# Editing a nanobody against an ester cyclase

The target was an ester cyclase from Pseudonocardiaceae.

Target sequence: MTGTAHYKRLVLELCRAFNDGKISRIDDYLTPDFADLGVSAGPDWFKSSIQALRRSFKDARWDVLGLVAEGTTIVVRLRFSGVHVGDHLGVAPTRCSVSVEQVHIYEGRDGRLATHYCVRDDLELLDQLGVRPDTTMVGETKPMRKKKVAAAAL

Starting nanobody, numbered sequentially along the chain: QVQLQESGGGLVQPGSSLRLSCAASGFPFSRTDMHWVRQAPGKGPEWVSSISHSGKDTNYATSVKGRFSISRDNPSKTLYLQMNSLRPEDSAVYYCAAFVFGGHGSQIMSLLYRGQGTQVTVSS

Predicted structure:
């Protein structure tokens, strides 16, 4: 019943809410079991991540560069920009301006958005901040010790 | 190897306080944001709180704001959750979690890690 045009509209409304800072309004767009990056911890975690970005980047903006949709799957290409004024990716404020591209993927269900996944160019972001992350594998000498309840996500 | 170990849970009465701890190792704790997530029996996981790598930025789920306080001690690689005014609906297994950036096989990516959890039960 609910078609692709509806979900495209929801994704565009999310981007507008990110830019306006009206994050509480997005609760109506998301399923109660909303999953972000494979973690079904509900809308509050997703909202908190956006709020954290807005605190860490003054004048934070997510500008839509393009959108592709098929069925209930919406792929939006965004340009994220702002001035680095708070903690981010292990880096203390630098006051550097950043502008990087991101790809966000949403899946719709029951008239709401049910999942979010993204690809961010974090290496380019850190380069713009004047740092290079250590790309040596974390836990390279030993894999994460497996217990029966291993990492829940992914 | 990434290791996270929660402790401090228990059985308490409504209105009580508990302090959870999470001992971390195997990743650059002082450069990594940390999170608490909880899961009640038969429910999906629920995000509780987050803290930035320096400790300067904190955020809380609406259900716990004003009652819970997240903190960290980077020298000891320890994350904390102070839980005050506990209610029966706070009963859950509590997990500390982190997205750890680095190489994983032939890829460089962040993966979510969590510990085994600690049980908190609030009953009248």
């Amino acid at each position: 019943m609910t078609g692709t045009a509806h979900y495209k509209r929801l994704v565009l409304e999310l981007c507008r809410a990110f830019n306006d800072g009206k994050i509480s309004r997005i609760d109506d767009y998301l399923t109660p079991d909303f999953a972000d990056l494979g973690v079904s911890a509900g809308p509050d975690w997703f909202k908190s991540s956006i709020q954290a970005l807005r605190r860490s980047f003054k004048d934070a903006r997510w500008d839509v560069l393009g959108l592709v949709a098929e069925g209930t799957t919406i792929v939006v290409r965004l340009r994220f920009s702002g001035v680095h004024v708070g903690d981010h990716l292990g880096v203390a404020p630098t006051r550097c301006s950043v502008s990087v591209e991101q790809v966000h993927i949403y899946e719709g269900r029951d008239g709401r958005l049910a999942t979010h996944y993204c690809v961010r160019d974090d290496l380019e972001l850190l380069d713009q901040l004047g740092v290079r992350p250590d790309t040596t594998m974390v836990g390279e000498t030993k894999p994460m010790r497996k217990k029966k309840v291993a990492a829940a996500a992914l | 190897q990434v290791q996270l170990q929660e402790s401090g849970g228990g059985l308490v009465q409504p209105g009580s306080s508990l302090r959870l701890s999470c001992a971390a190792s195997g990743f650059p704790f002082s450069r990594t944001d940390m999170h608490w997530v909880r899961q009640a029996p038969g429910k999906g996981p629920e995000w509780v709180s987050s803290i930035s790598h320096s400790g300067k930025d904190t955020n809380y789920a609406t259900s716990v704001k004003g009652r819970f306080s997240i903190s960290r001690d980077n020298p000891s690689k320890t994350l904390y959750l102070q839980m005050n005014s506990l209610r029966p609906e706070d009963s859950a297994v509590y997990y500390c979690a982190a997205f750890v950036f680095g190489g994983h096989g032939s890829q460089i990516m962040s993966l979510l890690y969590r510990g085994q959890g600690t049980q908190v039960t609030v009953s009248s």

All structures and outcomes described here were computed rather than measured, and real binding may differ.

Trial 1. The edit was Phe101 to Ile in the binder's CDR3 loop, where the ring had grazed target Val138. Predicted binding moved downward, and the starting design remained the incumbent. Ile101 met target Leu89, but the pose shifted and binder Val37 lost contact with target Trp45. The new hydrophobic contact apparently did not make up for losing the ring.

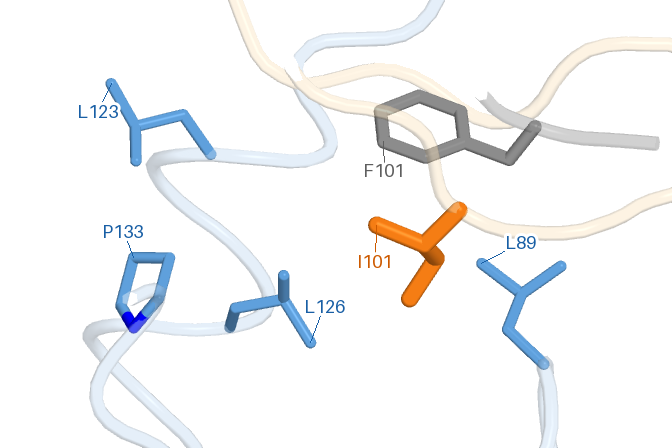
Phe101 to Ile near target Leu89, Leu123 and Leu126, with the old side chain gray, the new one orange and target residues blue. These views use one predicted model apiece and draw its polar contacts as dashes; the discussion ignores those that don't recur across predictions.

Trial 2. Lys56 to Arg changed a CDR2 residue that had lightly touched target Asp87. Modelled in complex with the target, the variant was seemingly a stronger binder, and it became the incumbent. Arg56 formed a salt bridge with Asp87, probably because its longer side chain and broad guanidinium group reached the carboxylate more easily. In the adjusted pose, binder Pro45 met target Ala41, binder Phe101 met target Leu126, and binder Gly103 made a backbone hydrogen bond with target Thr135.

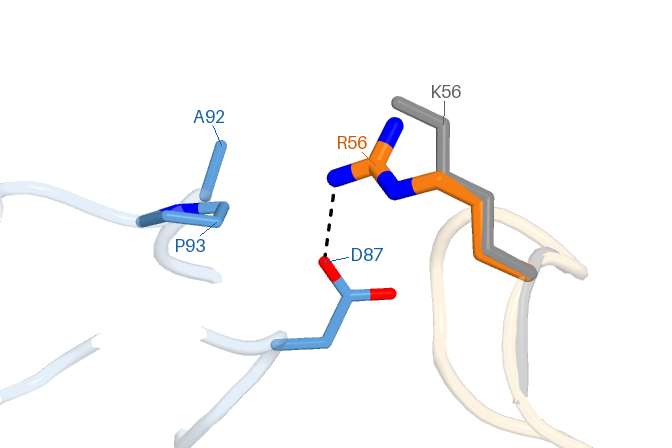
Lys56 to Arg, with target Asp87, Ala92 and Pro93.

Trial 3. Arg31 to His altered a CDR1 residue that had formed a salt bridge with target Asp134. The model suggested that the edit left affinity lower than before, and it was dropped. His31 hydrogen-bonded to the backbone of target Gly90, while packing against target Ala41, Leu126 and Val138 was lost. A shorter, mostly neutral histidine was probably a poor substitute for the charged partner of Asp134.

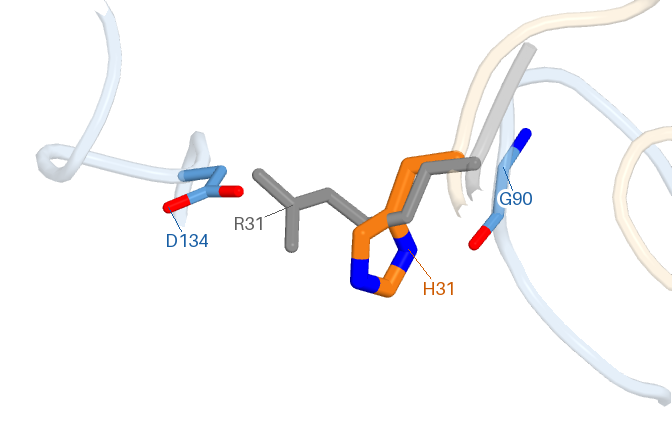
Arg31 to His, with target Gly90 and Asp134.

Trial 4. Ile108 to Leu and Leu112 to Tyr came together in CDR3. Ile108 had rested against target Leu123 and Thr135, and Leu112 against target Val39. The pair was predicted to make a better binder than the incumbent, and both edits were carried forward. Leu108 kept the same partners, whereas Tyr112 reached target Trp45 as well as Val39, and binder Gly103 lost its bond to Thr135. The added aromatic contact was a plausible source of the gain, although neither edit was tested alone.

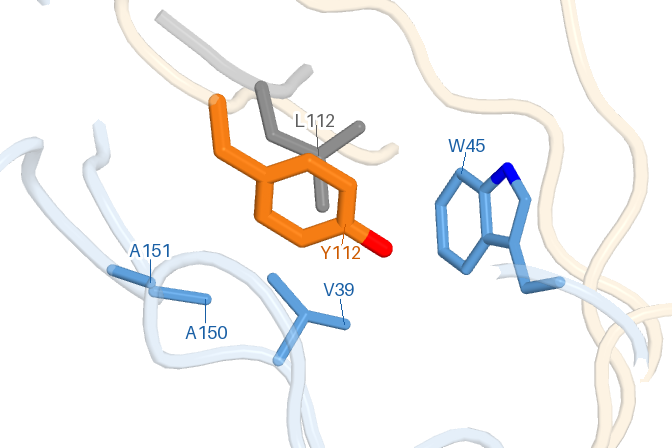
Leu112 to Tyr, with target Val39 and Trp45.

Trial 5. Ser54 to Gly and Arg56 to Trp changed two CDR2 residues that had held target Asp87, by a hydrogen bond and a salt bridge respectively. Benchmarked against the incumbent, the variant ranked lower for predicted binding and was set aside. Gly54 bonded to Asp87 through its backbone, but Trp56 only brushed target Asp87 and Pro93. Binder Gly103 also lost the backbone bonds it had by then made with target Thr136 and Val138. The acidic site probably preferred polar and charged partners, though the two edits could not be separated.

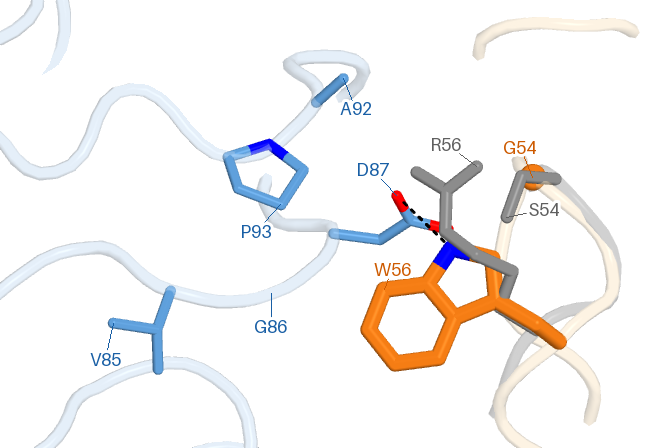
Ser54 to Gly and Arg56 to Trp, with target Asp87, Ala92 and Pro93.

Trial 6. Gly102 to Glu added a side chain where CDR3 had skimmed target Asp134, Thr136 and Val138. With this edit, the modelled binder appeared to hold the target less tightly, and the incumbent stood. Glu102 found no steady partner, and the salt bridge from binder Arg31 to Asp134 disappeared, along with contacts to Thr136 and Val138. Repulsion from Asp134 or the loss of glycine's flexibility could have been responsible.

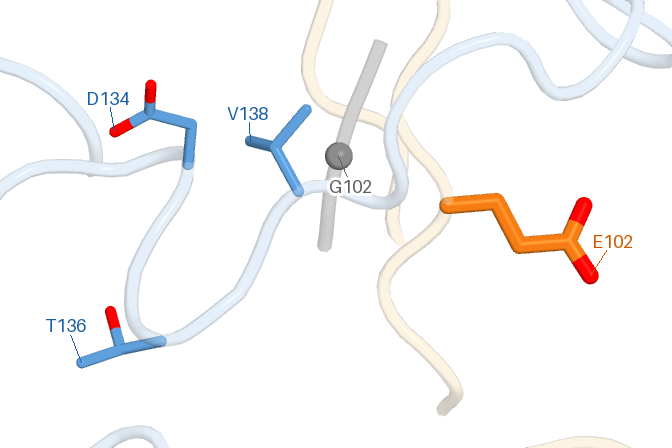
Gly102 to Glu, with target Asp134, Thr136 and Val138.

Trial 7. Phe27 to Pro replaced a CDR1 residue that had no lasting contact with the target. Predicted binding moved sharply downward, and the edit was discarded. Pro27 made no steady contact either, yet binder Val100 and Gly103 lost their hold on the target segment containing Thr136 and Val138. Direct contacts at position 27 did not explain this. Proline may have distorted CDR1 and disturbed the neighbouring CDR3.

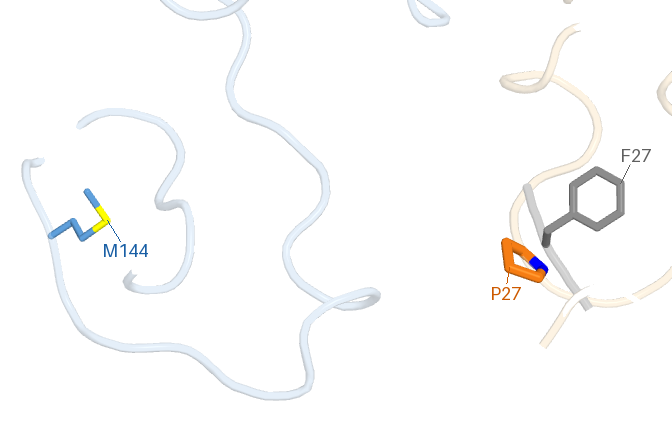
Phe27 to Pro, with target Met144.

Trial 8. Ser110 to Val changed a CDR3 residue without a steady target partner. The modelled variant was seemingly a weaker binder and was not kept. Val110 also stayed unengaged. Binder Phe101 gained target Leu89, but binder Val100 and Gly103 again released the segment around target Val138. The cause was unclear, though a branched side chain might have altered the loop's shape.

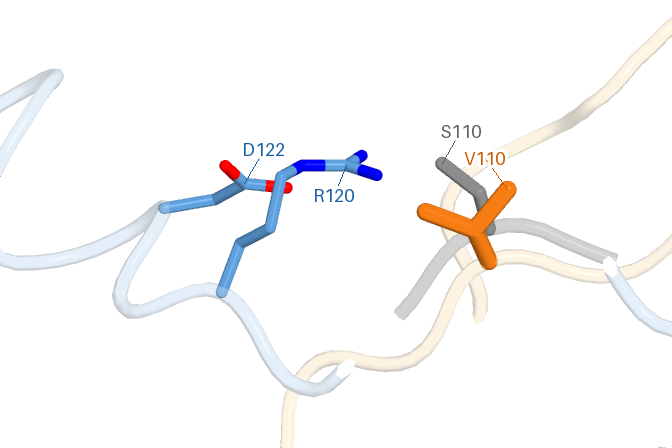
Ser110 to Val, with target Arg120 and Asp122.

Trial 9. Leu108 to Val and Tyr113 to Glu were combined in CDR3. Leu108 had lain against target Leu123 and Thr135, while Tyr113 had grazed target Val138 and Lys146. The model suggested that affinity ended far lower than before, and neither edit was retained. Both new residues lacked steady contacts, and binder Gly103 lost its backbone bonds to the target. Valine may have been too short to reach Leu123, and glutamate may have unsettled the loop, but their shares were unknown.

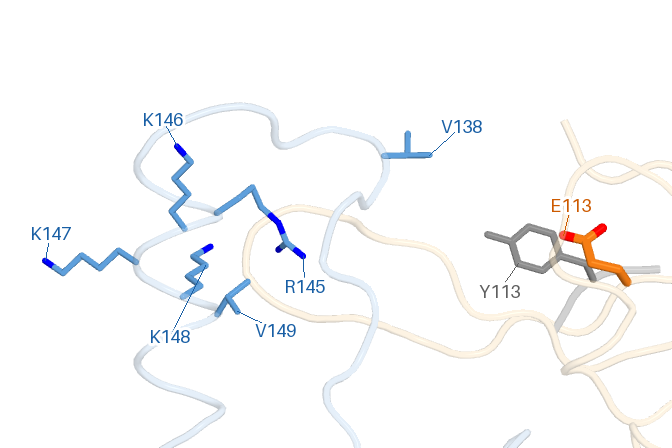
Tyr113 to Glu, with target Val138, Arg145 and Lys146.

Trial 10. Tyr113 to Phe removed the hydroxyl from the same CDR3 residue, at the fringe of target Val138 and Lys146. The variant was predicted to be on par with the incumbent, which stayed in place. Phe113 made no persistent contact, and the hydroxyl seemed to contribute little in this pose.

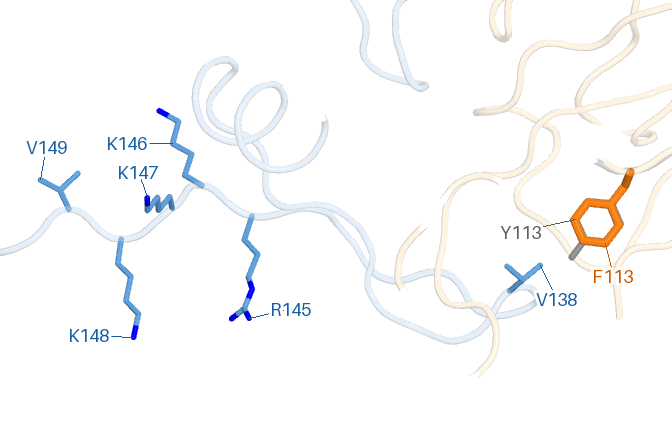
Tyr113 to Phe, with target Val138, Arg145 and Lys146.

Trial 11. Tyr112 to Asp replaced the CDR3 ring that had leaned on target Val39 and Trp45. Against the incumbent, the variant ranked far lower for predicted binding and was rejected. Asp112 held neither partner. In the binder's framework, Val37 left target Trp45, and Trp47 lost a backbone hydrogen bond with target Ala41. A short, charged side chain was presumably unable to cover this hydrophobic patch.

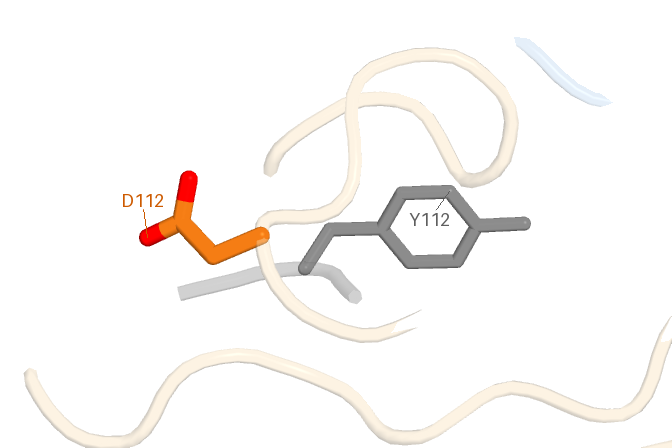
Tyr112 to Asp, with the old binder laid onto the new pose.

Trial 12. Tyr112 to Asn put a neutral amide in place of the same ring beside target Val39 and Trp45. With it, the binder appeared in the model to bind far less tightly, so tyrosine stayed. Asn112 had no stable partner, and the same framework contacts were lost. Charge alone was therefore unlikely to explain the previous result, and the missing hydrophobic ring offered a common cause.

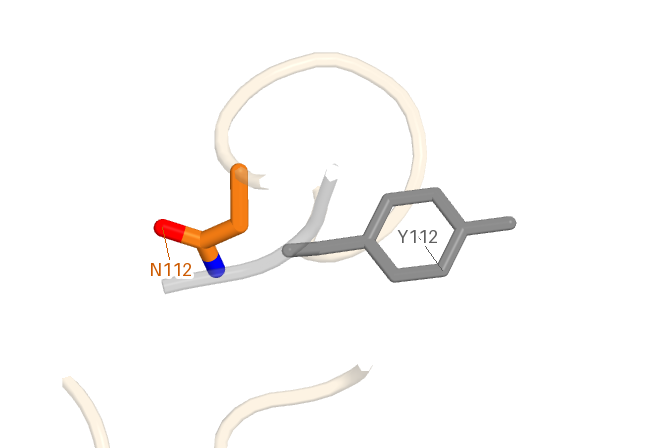
Tyr112 to Asn, with the old binder superimposed on the new pose.

Trial 13. Gly103 to Leu changed the CDR3 residue whose backbone had bonded to those of target Thr136 and Val138. Predicted binding moved in neither direction to any clear degree, and the incumbent remained. Leu103 kept the bond to Val138 and settled against target Met137, but no longer bonded to Thr136. The gain and the loss may have roughly cancelled.

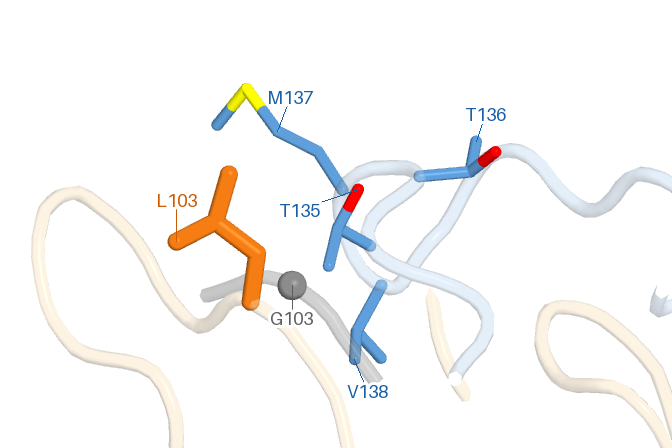
Gly103 to Leu, with target Thr136, Met137 and Val138.

Trial 14. Phe101 to Glu and Gly102 to Asp placed adjacent acids in CDR3. Between them, the old residues had lightly touched target Leu126, Asp134, Thr136 and Val138. In the modelled complex the variant was seemingly a weaker binder, and it was dropped. Both acids came near target Arg145 without forming a salt bridge, while binder Arg31 lost its bridge to Asp134. As in trial 6, negative charge seemed ill suited to this stretch, although losing the ring or the glycine could also have mattered.

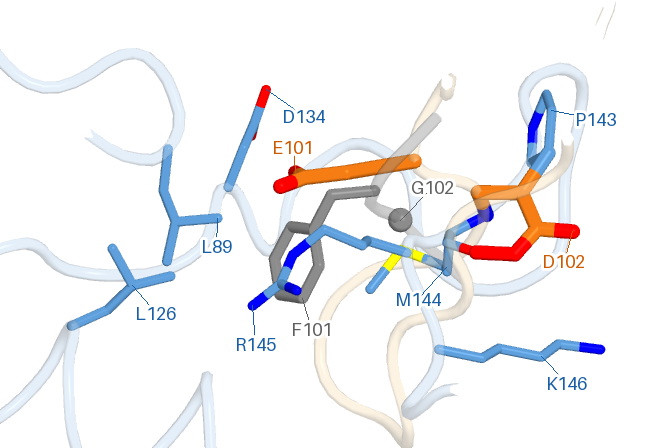
Phe101 to Glu and Gly102 to Asp, with target Leu89, Leu126, Asp134 and Arg145.

Trial 15. Gly103 to Phe put a ring on the CDR3 residue that had made backbone bonds with target Thr136 and Val138. The model suggested that the edit left affinity higher than before, and the variant became the incumbent. Phe103 lay against target Pro133, and its backbone bonds moved to target Met137 and Gly139. Binder Phe101 gained target Leu89 and Asp122, although the salt bridge to target Asp134 and packing against Val138 were lost. Since leucine had brought no gain, the flat ring's fit against proline probably mattered more than hydrophobicity alone.

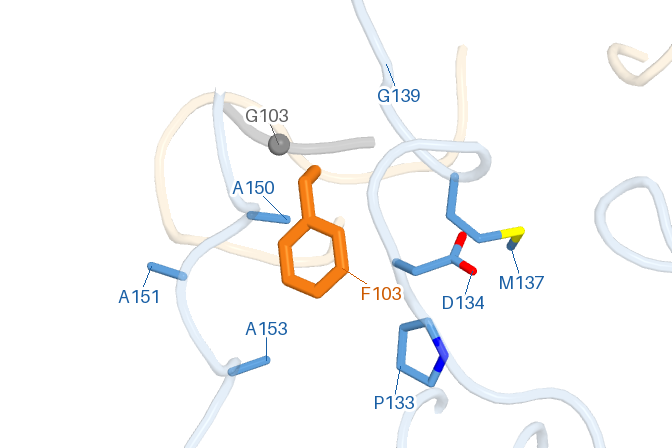
Gly103 to Phe, with target Pro133, Met137 and Gly139.

Trial 16. Tyr112 to Ile exchanged the CDR3 ring on target Val39 and Trp45 for a branched aliphatic group. This was predicted to be a far poorer binder than the incumbent and was not kept. Ile112 made only glancing contact with both partners, and binder Trp47 lost its backbone bond with target Ala41. Hydrophobic character seemed insufficient without the reach and shape of tyrosine.

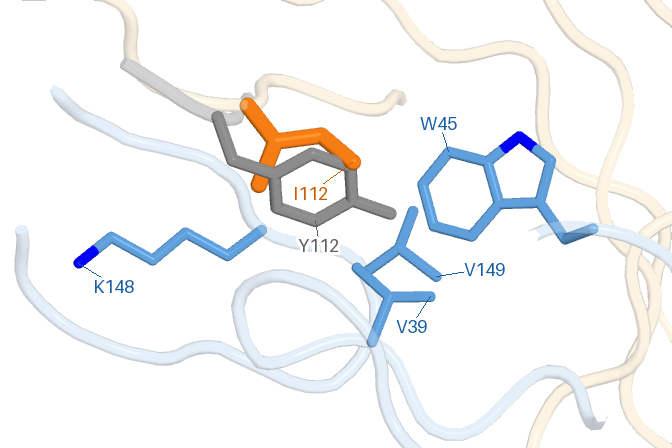
Tyr112 to Ile, with target Val39 and Trp45.

Trial 17. Ser110 to Tyr enlarged a CDR3 residue that by then just brushed target Arg120. The variant ranked below the incumbent for predicted binding, and serine stayed. Tyr110 reached target Leu89, and binder Val100 and His104 regained target Val138, so the contacts did not explain the decline. Taken with trial 8, the result suggested that the loop preferred a small polar residue here.

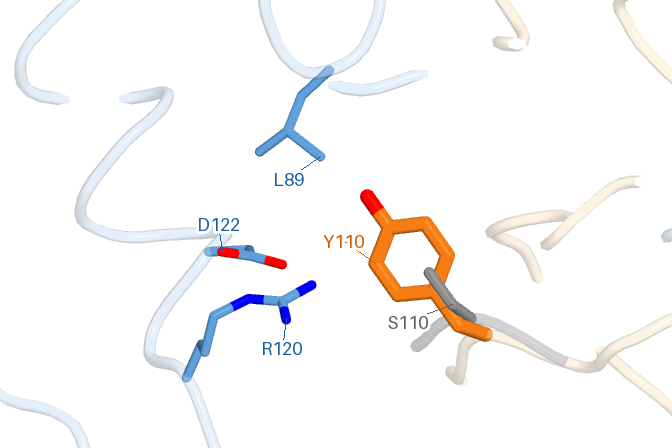
Ser110 to Tyr, with target Leu89, Arg120 and Asp122.

Trial 18. His35 to Val in CDR1 accompanied Tyr112 to Trp in CDR3. Both old residues had pressed against target Trp45, and Tyr112 also against target Val39. With these edits, the modelled binder appeared to bind far less tightly, and both were rejected. Trp112 kept both partners, but Val35 scarcely reached Trp45, and the framework contacts from binder Val37 to target Trp45 and from binder Trp47 to target Ala41 were lost. Valine may have left a gap, or the larger ring may have displaced the framework; the trial could not distinguish the two.

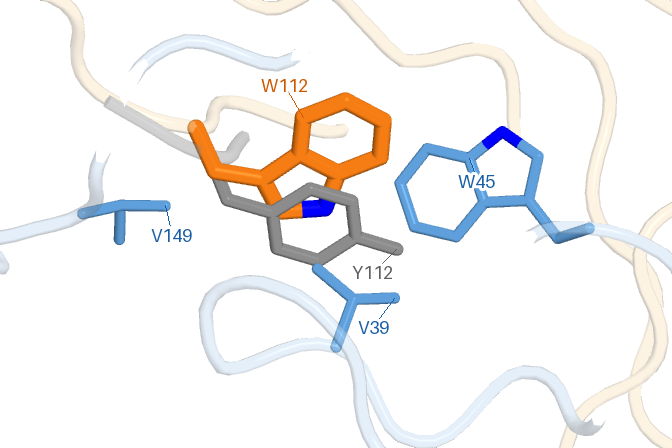
Tyr112 to Trp, with target Val39 and Trp45.

The best design overall came from trial 15 and carried Lys56 to Arg, Gly103 to Phe, Ile108 to Leu and Leu112 to Tyr. It was predicted to bind far better than the starting nanobody, with a confidently modelled interface.

Final sequence: QVQLQESGGGLVQPGSSLRLSCAASGFPFSRTDMHWVRQAPGKGPEWVSSISHSGRDTNYATSVKGRFSISRDNPSKTLYLQMNSLRPEDSAVYYCAAFVFGFHGSQLMSLYYRGQGTQVTVSS

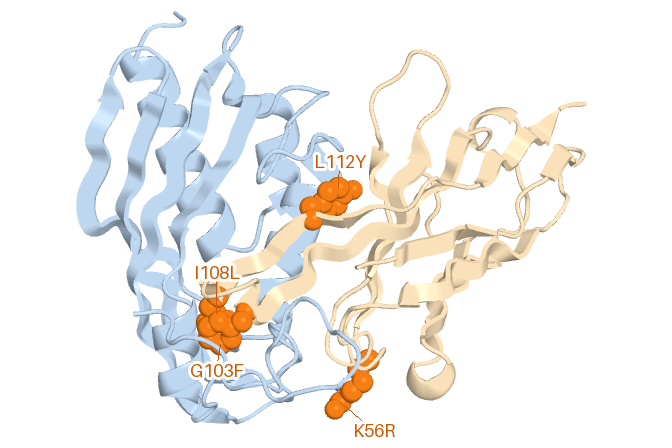
The final complex, with the target pale blue, the binder pale orange and side chains that differ from the start as orange spheres.

The predictions favored, above all, close cover of the hydrophobic patch at target Val39 and Trp45, supplied by binder His35, Val37, Trp47, Phe99 and Tyr112. At position 112, tyrosine was strongly preferred to short polar residues or isoleucine. Elsewhere in CDR3, they favored aromatic rings at position 101, against target Leu89 and Leu126, and at 103, against target Pro133, with the backbone of 103 free to pair with the target's. Binder Leu108 provided aliphatic contact with target Leu123.

Around target Asp87, the favored design offered hydrogen bonds from binder Ser52 and Ser54, while binder Asp57 paired with target Arg55. Arginine was preferred at binder position 56, although its salt bridge was not among the final design's steady contacts. The predictions argued against acids in the binder's 101 to 102 stretch, histidine at 31, bulkier residues at 110 and proline at 27, the last two being positions that mattered despite having little or no contact with the target.